# Reading the interface between a minibinder and LprI

Let's begin with the surface our binder covers. The target is a lysozyme inhibitor LprI family protein from Pseudomonadaceae, and the site is mostly helical. It offers a tyrosine, leucines and an alanine to pack against, polar groups for hydrogen bonding, and an isoleucine on a neighbouring strand.

Here is the target: MKLLAILAVLALSPSTYASDYFENISGIEFSADSTEKCFNFDSLRTYNCIQHFYTESQEALERTFKRISSEVKRDNTLLTDSQEKWLAFRKSECKLRAASASAFQNPTAQGQLFFEACATELNNERVNKLNSIQLGCDSCLQ

And here is our starting binder, 84 residues long: QIELFVDFAKDINIDEDTDDPEELQNYQFKLNVLVLSFEEAQEEIEKNPPPEEKKEEVEEQSEIIEELIEEFSKKIEKLVKKLQ

Folding the sequences together gives this model.
């Protein structure tokens, strides 16, 4: 690809929400920039990698929701109801994806890892949507 | 390699007095990851046996992990019966 340098600059825009997974074990470095790449490791590295991204995404979701909630001055019933229903959707969707992925295999640890990878993806998407909510336009603050 | 499993196994700090089903599920999850990882390591050892000077160390650490897995399994089994 003759445009790799330009695409790399554009792909590195600061819109990412999670830091990369890094672990150094006996001088061997392990890294991943996404939950999908976590599954390229042995099971223990996969677990550590998924926990890293999942934990960060949960914290980002909590932090973002708290901030948006504090910025909605009048009545946040619609926001709260939307979030509760979205959490129920996330649980059902990620159970579905985990069951589909693990139906081929024994569903124990693998099913939970797929669930958390799915939840990480949905958390990050939800954070983006919450951040895009228009709370205080000039004509709306009146 | 085996050394990493000992560290992970120590992180499975089972509260035998918990009455929280979600905490029990998390213990089961961690134990299942430990078992799967140990099986993968044993397969690797079979394909690539350790150097002679490390065989005793590898066997000793493997026995430690097996004992930890058995200990955690017993604690989790007791919790399952207690919470059901």
């Amino acid at each position: 690809m003759k445009l790799l340098a330009i695409l790399a600059v554009l792909a590195l825009s600061p819109s990412t929400y999670a830091s990369d997974y890094f672990e150094n074990i006996s001088g061997i470095e392990f890294s991943a920039d996404s939950t999908e790449k976590c599954f390229n490791f042995d099971s223990l590295r996969t677990y550590n990698c998924i926990q890293h991204f999942y934990t960060e995404s949960q914290e980002a979701l909590e932090r973002t929701f708290k901030r948006i909630s504090s910025e909605v001055k009048r009545d946040n019933t619609l926001l709260t109801d939307s979030q509760e229903k979205w959490l129920a959707f996330r649980k059902s969707e990620c159970k579905l994806r985990a069951a589909s992925a693990s139906a081929f295999q024994n569903p124990t640890a693998q099913g939970q890892l797929f669930f958390e990878a799915c939840a990480t993806e949905l958390n990050n998407e939800r954070v983006n949507k919450l951040n895009s909510i228009q709370l205080g336009c000039d004509s709306c603050l009146q | 390699q085996i050394e990493l499993f000992v560290d992970f196994a120590k992180d499975i700090n089972i509260d035998e007095d918990t009455d929280d089903p979600e905490e029990l599920q998390n213990y089961q999850f961690k134990l299942n990851v430990l078992v799967l990882s140990f099986e993968e390591a044993q397969e690797e050892i079979e394909k690539n046996p350790p150097p002679e000077e490390k065989k005793e160390e590898v066997e000793e650490q493997s026995e430690i992990i097996e004992e930890l897995i058995e200990e955690f399994s017993k604690k989790i089994e007791k919790l399952v019966k207690k919470l059901q």

All structures and binding effects here are model predictions, so experiments might tell a different story.

The binder meets the target with its first two helices. Each round applies a pair of binder mutations to the best design so far, and I'll always say when a residue is the target's.

## Round 1: phenylalanine 5 to isoleucine, glutamate 40 to arginine

Phe5 rests on target Leu44. Glu40 hydrogen-bonds to the side chain and backbone of target Ser43, close to the target's negatively charged Asp42.

Computed binding goes down sharply, and the variant has no reliable placement. Arginine looks attractive beside an aspartate, but it probably cannot replace glutamate as a hydrogen-bond acceptor. Ile5 may also contribute.

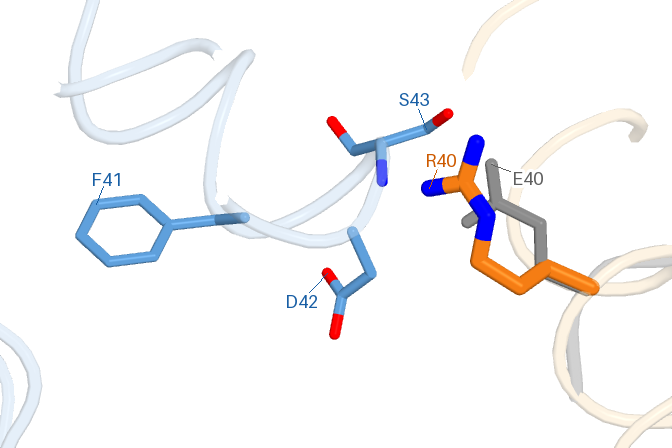
Glutamate 40 to arginine, overlaid on the earlier pose near target Asp42 and Ser43, with the old side chain gray, the new one orange and target residues blue. Only one of the repeated predictions is pictured each time, with dashes for its possible hydrogen bonds; the text follows the consensus of the predictions, so the two can differ.

## Round 2: asparagine 32 to glutamate, glutamate 56 to lysine

Asn32, on the second helix, touches target Ala109. Glu56, on the third, has no steady contact with the target.

The pair is predicted to be harmless but no better, so we leave it. Glu32 reaches target Thr108 and hydrogen-bonds to the backbone of target Ala109, yet those added contacts bring no net gain here.

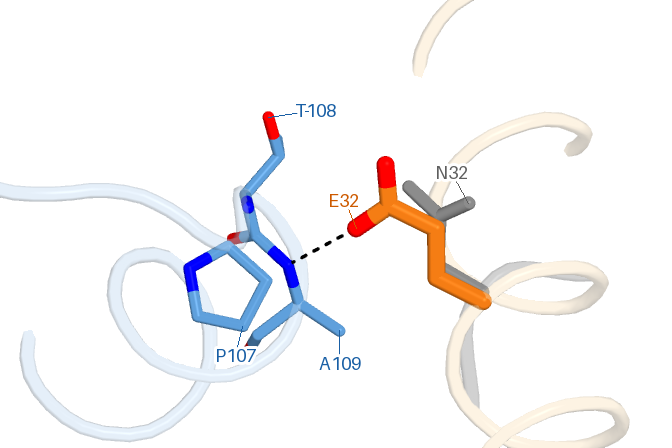
Asparagine 32 to glutamate, beside target Pro107, Thr108 and Ala109.

## Round 3: valine 33 to tyrosine, serine 37 to arginine

Val33 lies against target Tyr47, and Ser37 hydrogen-bonds to the backbone of target Leu44.

The modelled interface deteriorates badly, leaving the binder's position uncertain. Both replacements are much larger, so crowding is a plausible cause.

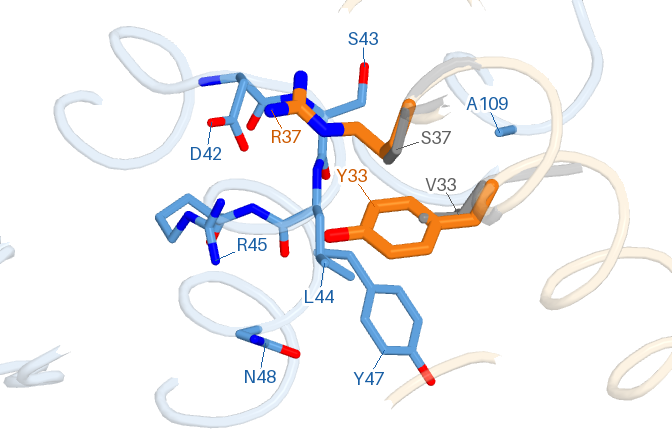
Valine 33 to tyrosine and serine 37 to arginine, overlaid on the earlier pose near target Leu44 and Tyr47.

## Round 4: leucine 4 to serine, asparagine 32 to phenylalanine

Leu4, on the first helix, contacts target Ile25, while Asn32 meets target Ala109.

This combination is predicted to be very harmful. No dependable pose emerges, so we can only suspect that the ring fits poorly at 32, or that leucine's packing is missed.

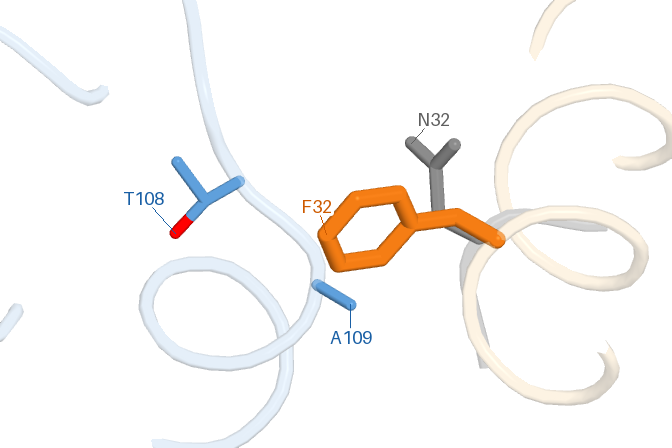
Asparagine 32 to phenylalanine, beside target Thr108 and Ala109.

## Round 5: phenylalanine 29 to serine, lysine 30 to isoleucine

Phe29 nestles among the target's Tyr47, Ala109, Gln112 and Leu113. Lys30 only grazes that tyrosine.

Down goes computed binding, a long way, with no settled arrangement of the complex. Serine probably leaves empty the largely nonpolar space that the ring fills.

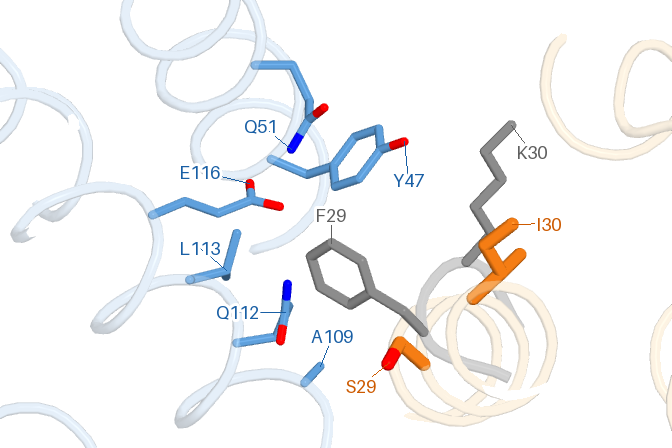
Phenylalanine 29 to serine and lysine 30 to isoleucine, overlaid on the earlier pose near target Tyr47 and Leu113.

## Round 6: phenylalanine 5 to valine, asparagine 32 to glutamate

Again we have Phe5 on target Leu44 and Asn32 on target Ala109.

The modelled interface improves greatly, and we carry both mutations forward. Val5 only brushes target Leu44. Glu32 meets target Thr108 and Ala109, hydrogen-bonding to the latter's backbone, and Glu40 now also presses against target Ser43.

Remember that Glu32 gives no gain alongside Lys56. Perhaps the smaller valine lets the binder seat better, or perhaps Lys56 masks a benefit. Neither kept mutation is tested alone.

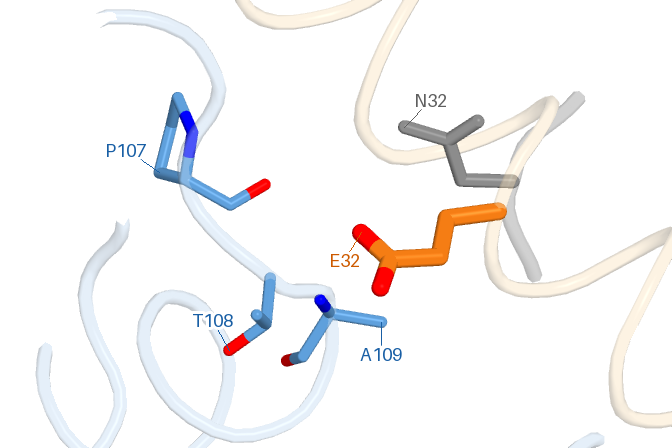
Asparagine 32 to glutamate, with target Pro107, Thr108 and Ala109.

## Round 7: glutamine 1 to serine, glutamine 25 to asparagine

Gln1 has no lasting target contact, and the binder's Gln25 skims target Pro107 and Gln112.

Computed binding holds level, so the best design so far stands. Asn25 loses those light contacts while Leu36 picks up target Pro107, apparently a minor rearrangement at the rim.

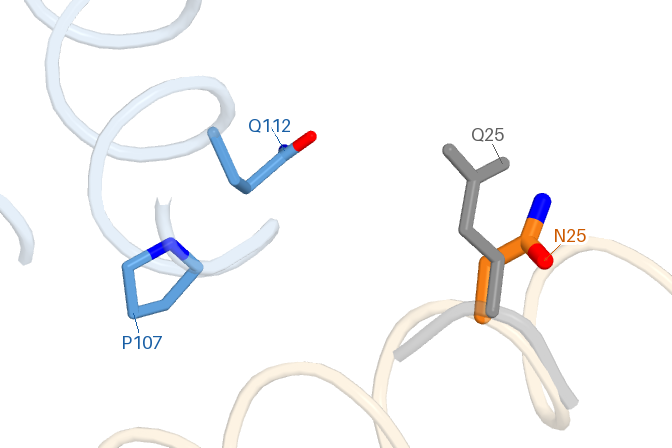
Glutamine 25 to asparagine, near target Pro107 and Gln112.

## Round 8: glutamine 1 to serine, glutamate 23 to glutamine

Neither Gln1, at the chain's tip, nor Glu23, on the second helix, steadily touches the target.

These mutations are predicted to be harmless, though not worth keeping. The new residues form no steady contacts either, which likely explains it.

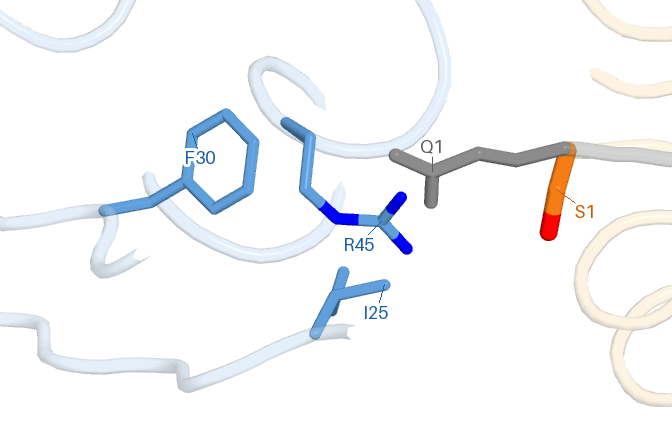
Glutamine 1 to serine, with target Ile25, Phe30 and Arg45.

## Round 9: leucine 4 to phenylalanine, phenylalanine 29 to histidine

Leu4 leans on target Ile25, and Phe29 occupies the pocket between target Tyr47 and Leu113.

Here the modelled interface deteriorates severely. Both new residues keep the old partners, so contacts alone don't explain it. Histidine, smaller and more polar, may suit the pocket poorly, or Phe4 may be too bulky.

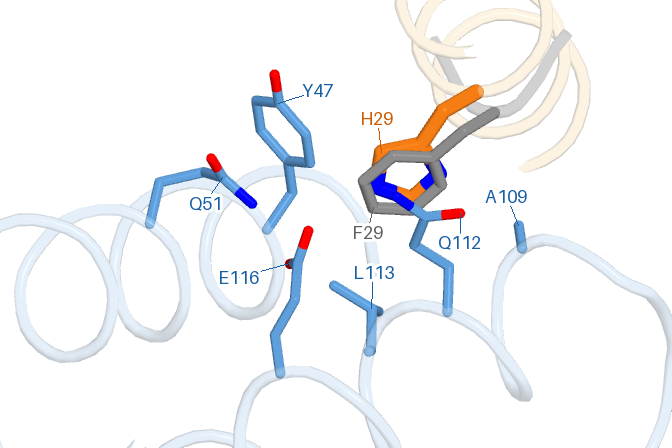
Phenylalanine 29 to histidine, among target Tyr47, Ala109, Gln112 and Leu113.

## Round 10: lysine 30 to phenylalanine, glutamate 32 to tyrosine

Lys30 lightly touches target Tyr47. Glu32 sits against target Thr108 and bonds to the backbone of target Ala109.

Computed binding goes down steeply, and the binder cannot be placed with confidence. Losing glutamate's hydrogen bond is a reasonable suspect. As in round 4, though, the ring at 32 arrives with another mutation.

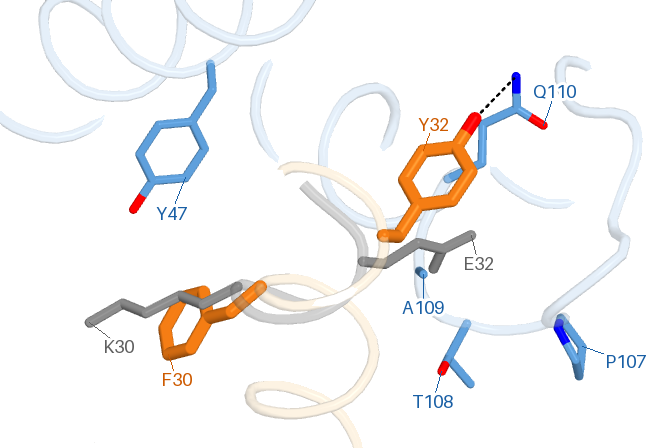
Lysine 30 to phenylalanine and glutamate 32 to tyrosine, near target Tyr47, Thr108 and Ala109.

## Round 11: phenylalanine 8 to proline, phenylalanine 29 to methionine

Phe8 covers target Leu44 and Tyr47, and Phe29 meets the same tyrosine from its pocket.

The prediction is that this is very harmful. Met29 keeps the pocket contacts, but Pro8 trades target Tyr47 for target Ile25. Leu4 gains new partners, while Glu32 and Glu40 lose some packing. Proline lacks the backbone hydrogen a helix relies on, so it may distort the first helix and shift the binder.

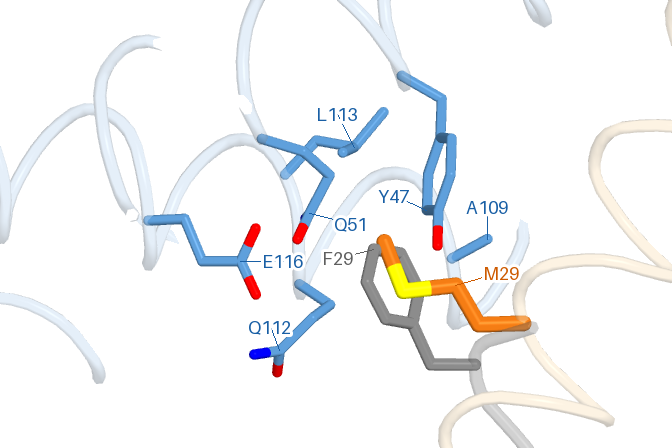
Phenylalanine 29 to methionine, among target Tyr47, Gln112 and Leu113.

## Round 12: phenylalanine 29 to histidine, serine 37 to leucine

Phe29 fills the pocket by target Tyr47, and Ser37 bonds to the backbone of target Leu44.

We see the modelled interface deteriorate drastically, with no trustworthy pose. Leucine's side chain cannot make serine's hydrogen bond, which may compound the cost of a polar ring at 29.

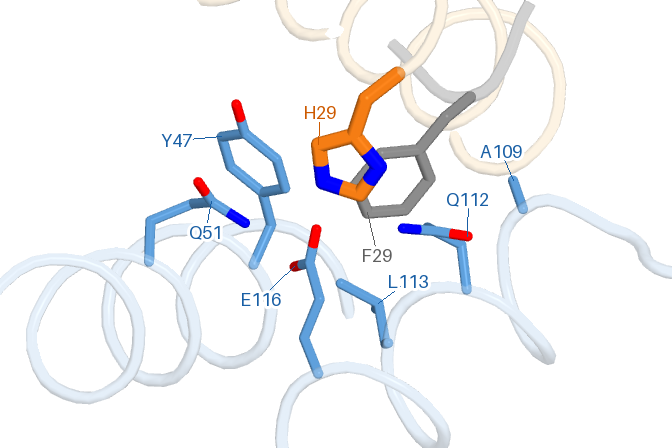
Phenylalanine 29 to histidine, with target Tyr47, Ala109 and Leu113.

## Round 13: glutamine 1 to glycine, glutamate 40 to asparagine

Gln1 has no steady partner, whereas Glu40 packs against and hydrogen-bonds to target Ser43.

Computed binding goes far down, and the pose becomes uncertain. Since position 1 tolerates serine, suspicion falls on Asn40, which is shorter than glutamate and uncharged.

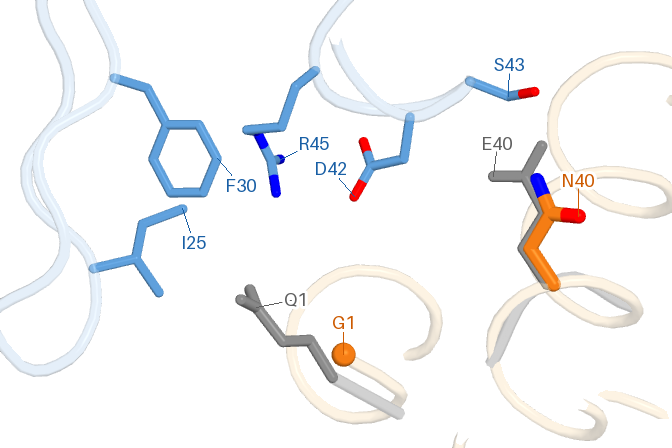
Glutamate 40 to asparagine and glutamine 1 to glycine, overlaid on the earlier pose with target Ile25, Asp42 and Ser43.

## Round 14: phenylalanine 29 to methionine, lysine 30 to threonine

Both old residues meet target Tyr47, Phe29 closely and Lys30 only in passing.

This pair is predicted to be harmful. Yet Met29 keeps the pocket contacts and adds target Glu116, and Thr30 hydrogen-bonds to target Tyr47. More contacts need not mean a better fit: a flexible chain may fill this space less well than a flat ring.

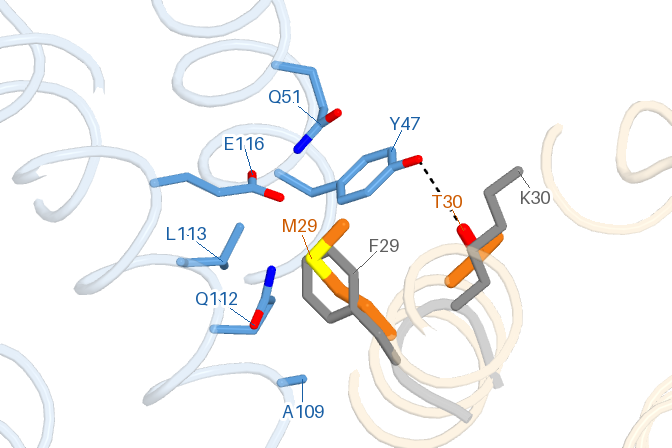
Phenylalanine 29 to methionine and lysine 30 to threonine, near target Tyr47 and Glu116.

## Round 15: phenylalanine 29 to leucine, valine 33 to methionine

Phe29 and Val33 lie a helical turn apart, both against target Tyr47.

The modelled interface deteriorates by a wide margin. Leu29 no longer reaches target Leu113, while Met33 spreads across the target's Ser43, Tyr47 and Leu113. A longer neighbour apparently cannot stand in for the ring, and may itself crowd the interface.

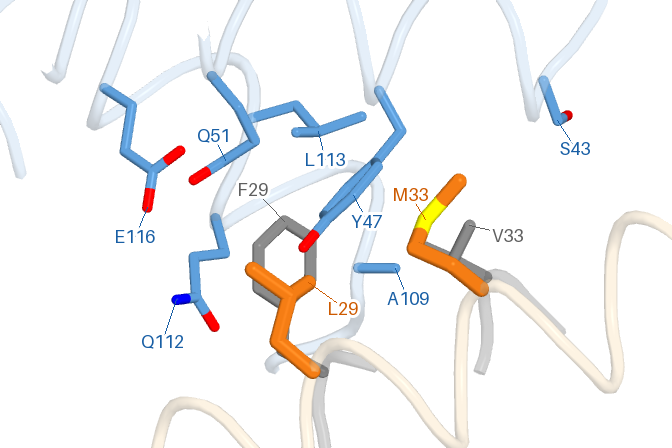
Phenylalanine 29 to leucine and valine 33 to methionine, near target Ser43, Tyr47 and Leu113.

## Round 16: leucine 4 to serine, leucine 36 to methionine

Leu4 contacts target Ile25, and Leu36 makes only glancing contact with target Ser43 and Ala109.

Computed binding goes up, and this becomes the best design so far. Ser4 still touches target Ile25 and adds a hydrogen bond to target Arg45, while Met36 settles against target Ser43. Either could supply the gain. Ser4 also appears in round 4, which suggests that the loss there owes more to Phe32 or the different background.

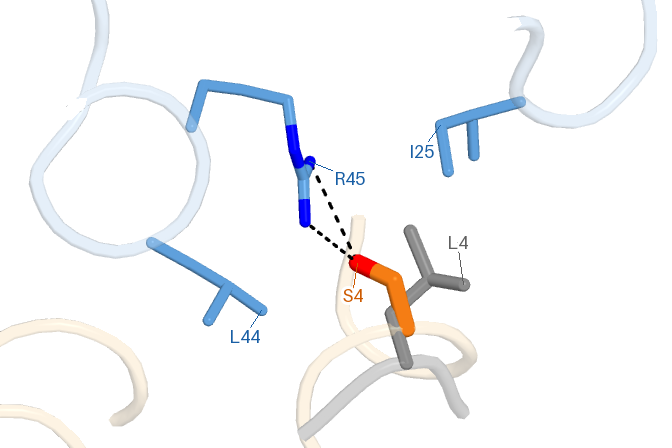
Leucine 4 to serine, beside target Ile25, Leu44 and Arg45.

## Round 17: serine 4 to glutamate, glutamate 40 to asparagine

Ser4 hydrogen-bonds to target Arg45, and Glu40 to target Ser43.

Together these mutations are predicted to be very harmful. Glu4 forms a salt bridge with target Arg45, but Asn40 keeps only the side-chain bond to target Ser43, and Ser37 loses its bond to target Leu44. The lost backbone hydrogen bonds probably matter more than the new charge pair.

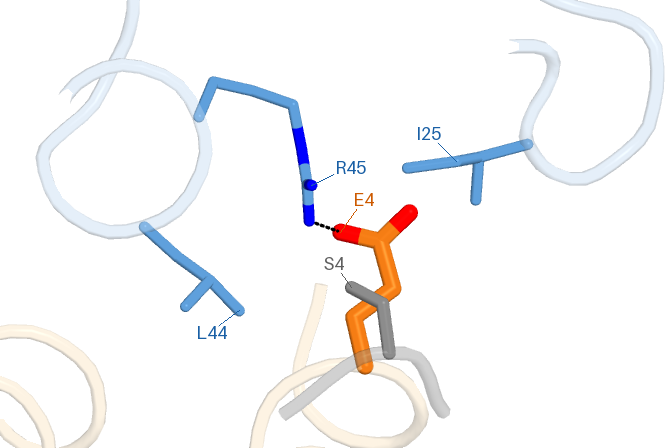
Serine 4 to glutamate, beside target Ile25, Leu44 and Arg45.

## Round 18: serine 4 to alanine, glutamate 40 to lysine

We start from the same contacts, Ser4 with target Ile25 and Arg45, and Glu40 with target Ser43.

Computed binding goes down heavily, and no convincing complex appears. Neither new side chain can accept a hydrogen bond, and a positive charge near target Asp42 seems not to compensate.

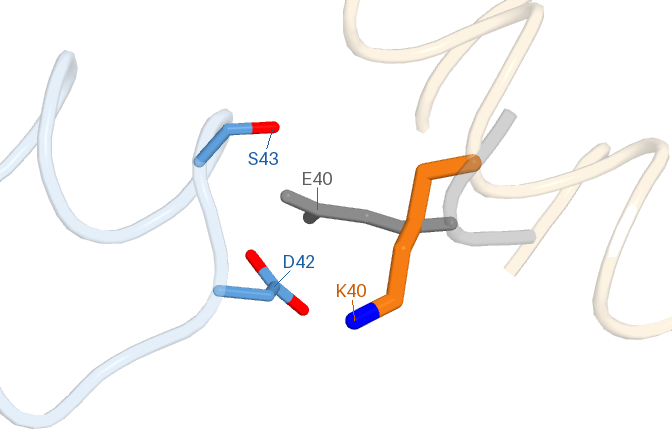
Glutamate 40 to lysine, beside target Asp42 and Ser43.

## Round 19: serine 4 to glutamate, leucine 68 to glutamine

Ser4 meets target Ile25 and Arg45. Leu68, on the third helix, has no regular target contact.

The modelled interface deteriorates, although Glu4 again forms its salt bridge. Burying a charge beside target Ile25 may be costly, or Gln68, still without target contact, may disturb the binder's own packing.

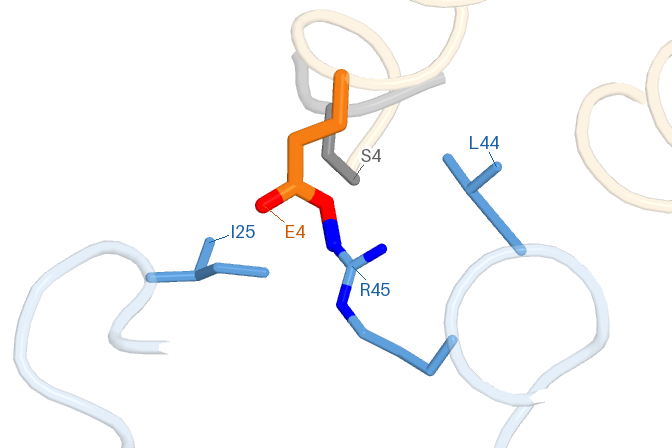
Serine 4 to glutamate, with target Ile25, Leu44 and Arg45.

## What this target wants from a binder

The best design overall comes from round 16, with computed binding far above the start. It carries leucine 4 to serine, phenylalanine 5 to valine, asparagine 32 to glutamate and leucine 36 to methionine.

Here is its sequence: QIESVVDFAKDINIDEDTDDPEELQNYQFKLEVLVMSFEEAQEEIEKNPPPEEKKEEVEEQSEIIEELIEEFSKKIEKLVKKLQ

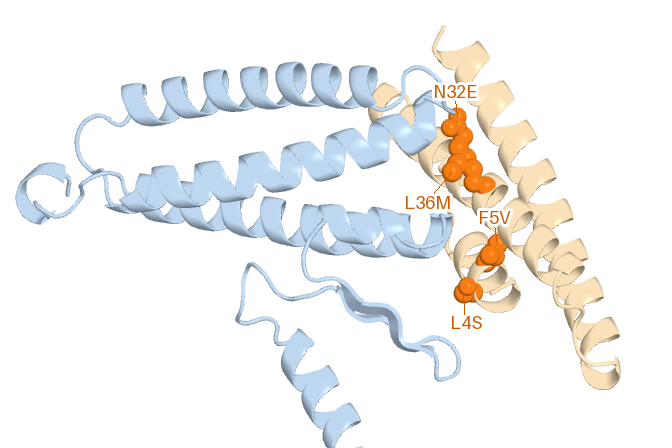
The final complex, with the target pale blue, the binder pale orange and side chains that differ from the start as orange spheres.

So what should we take away, remembering that mutations always come in pairs? The predictions favor a nonpolar centre around target Tyr47: Phe8 reaching across to target Leu44, Phe29 filling the pocket beside target Leu113, and a compact Val33.

Around that centre, they favor hydrogen bonds to the target's backbone, from Glu32 to target Ala109, Ser37 to target Leu44, and Glu40 to target Ser43. The preferred design also has a small polar Ser4 by target Arg45, a modest Val5, and a flexible Met36 against target Ser43.

They disfavor variants that replace Phe29, put proline in the first helix, or bring rings to 32 and bulk to 33 or 37. And despite the like charge of target Asp42 nearby, every variant that gives up Glu40 is predicted to bind far worse.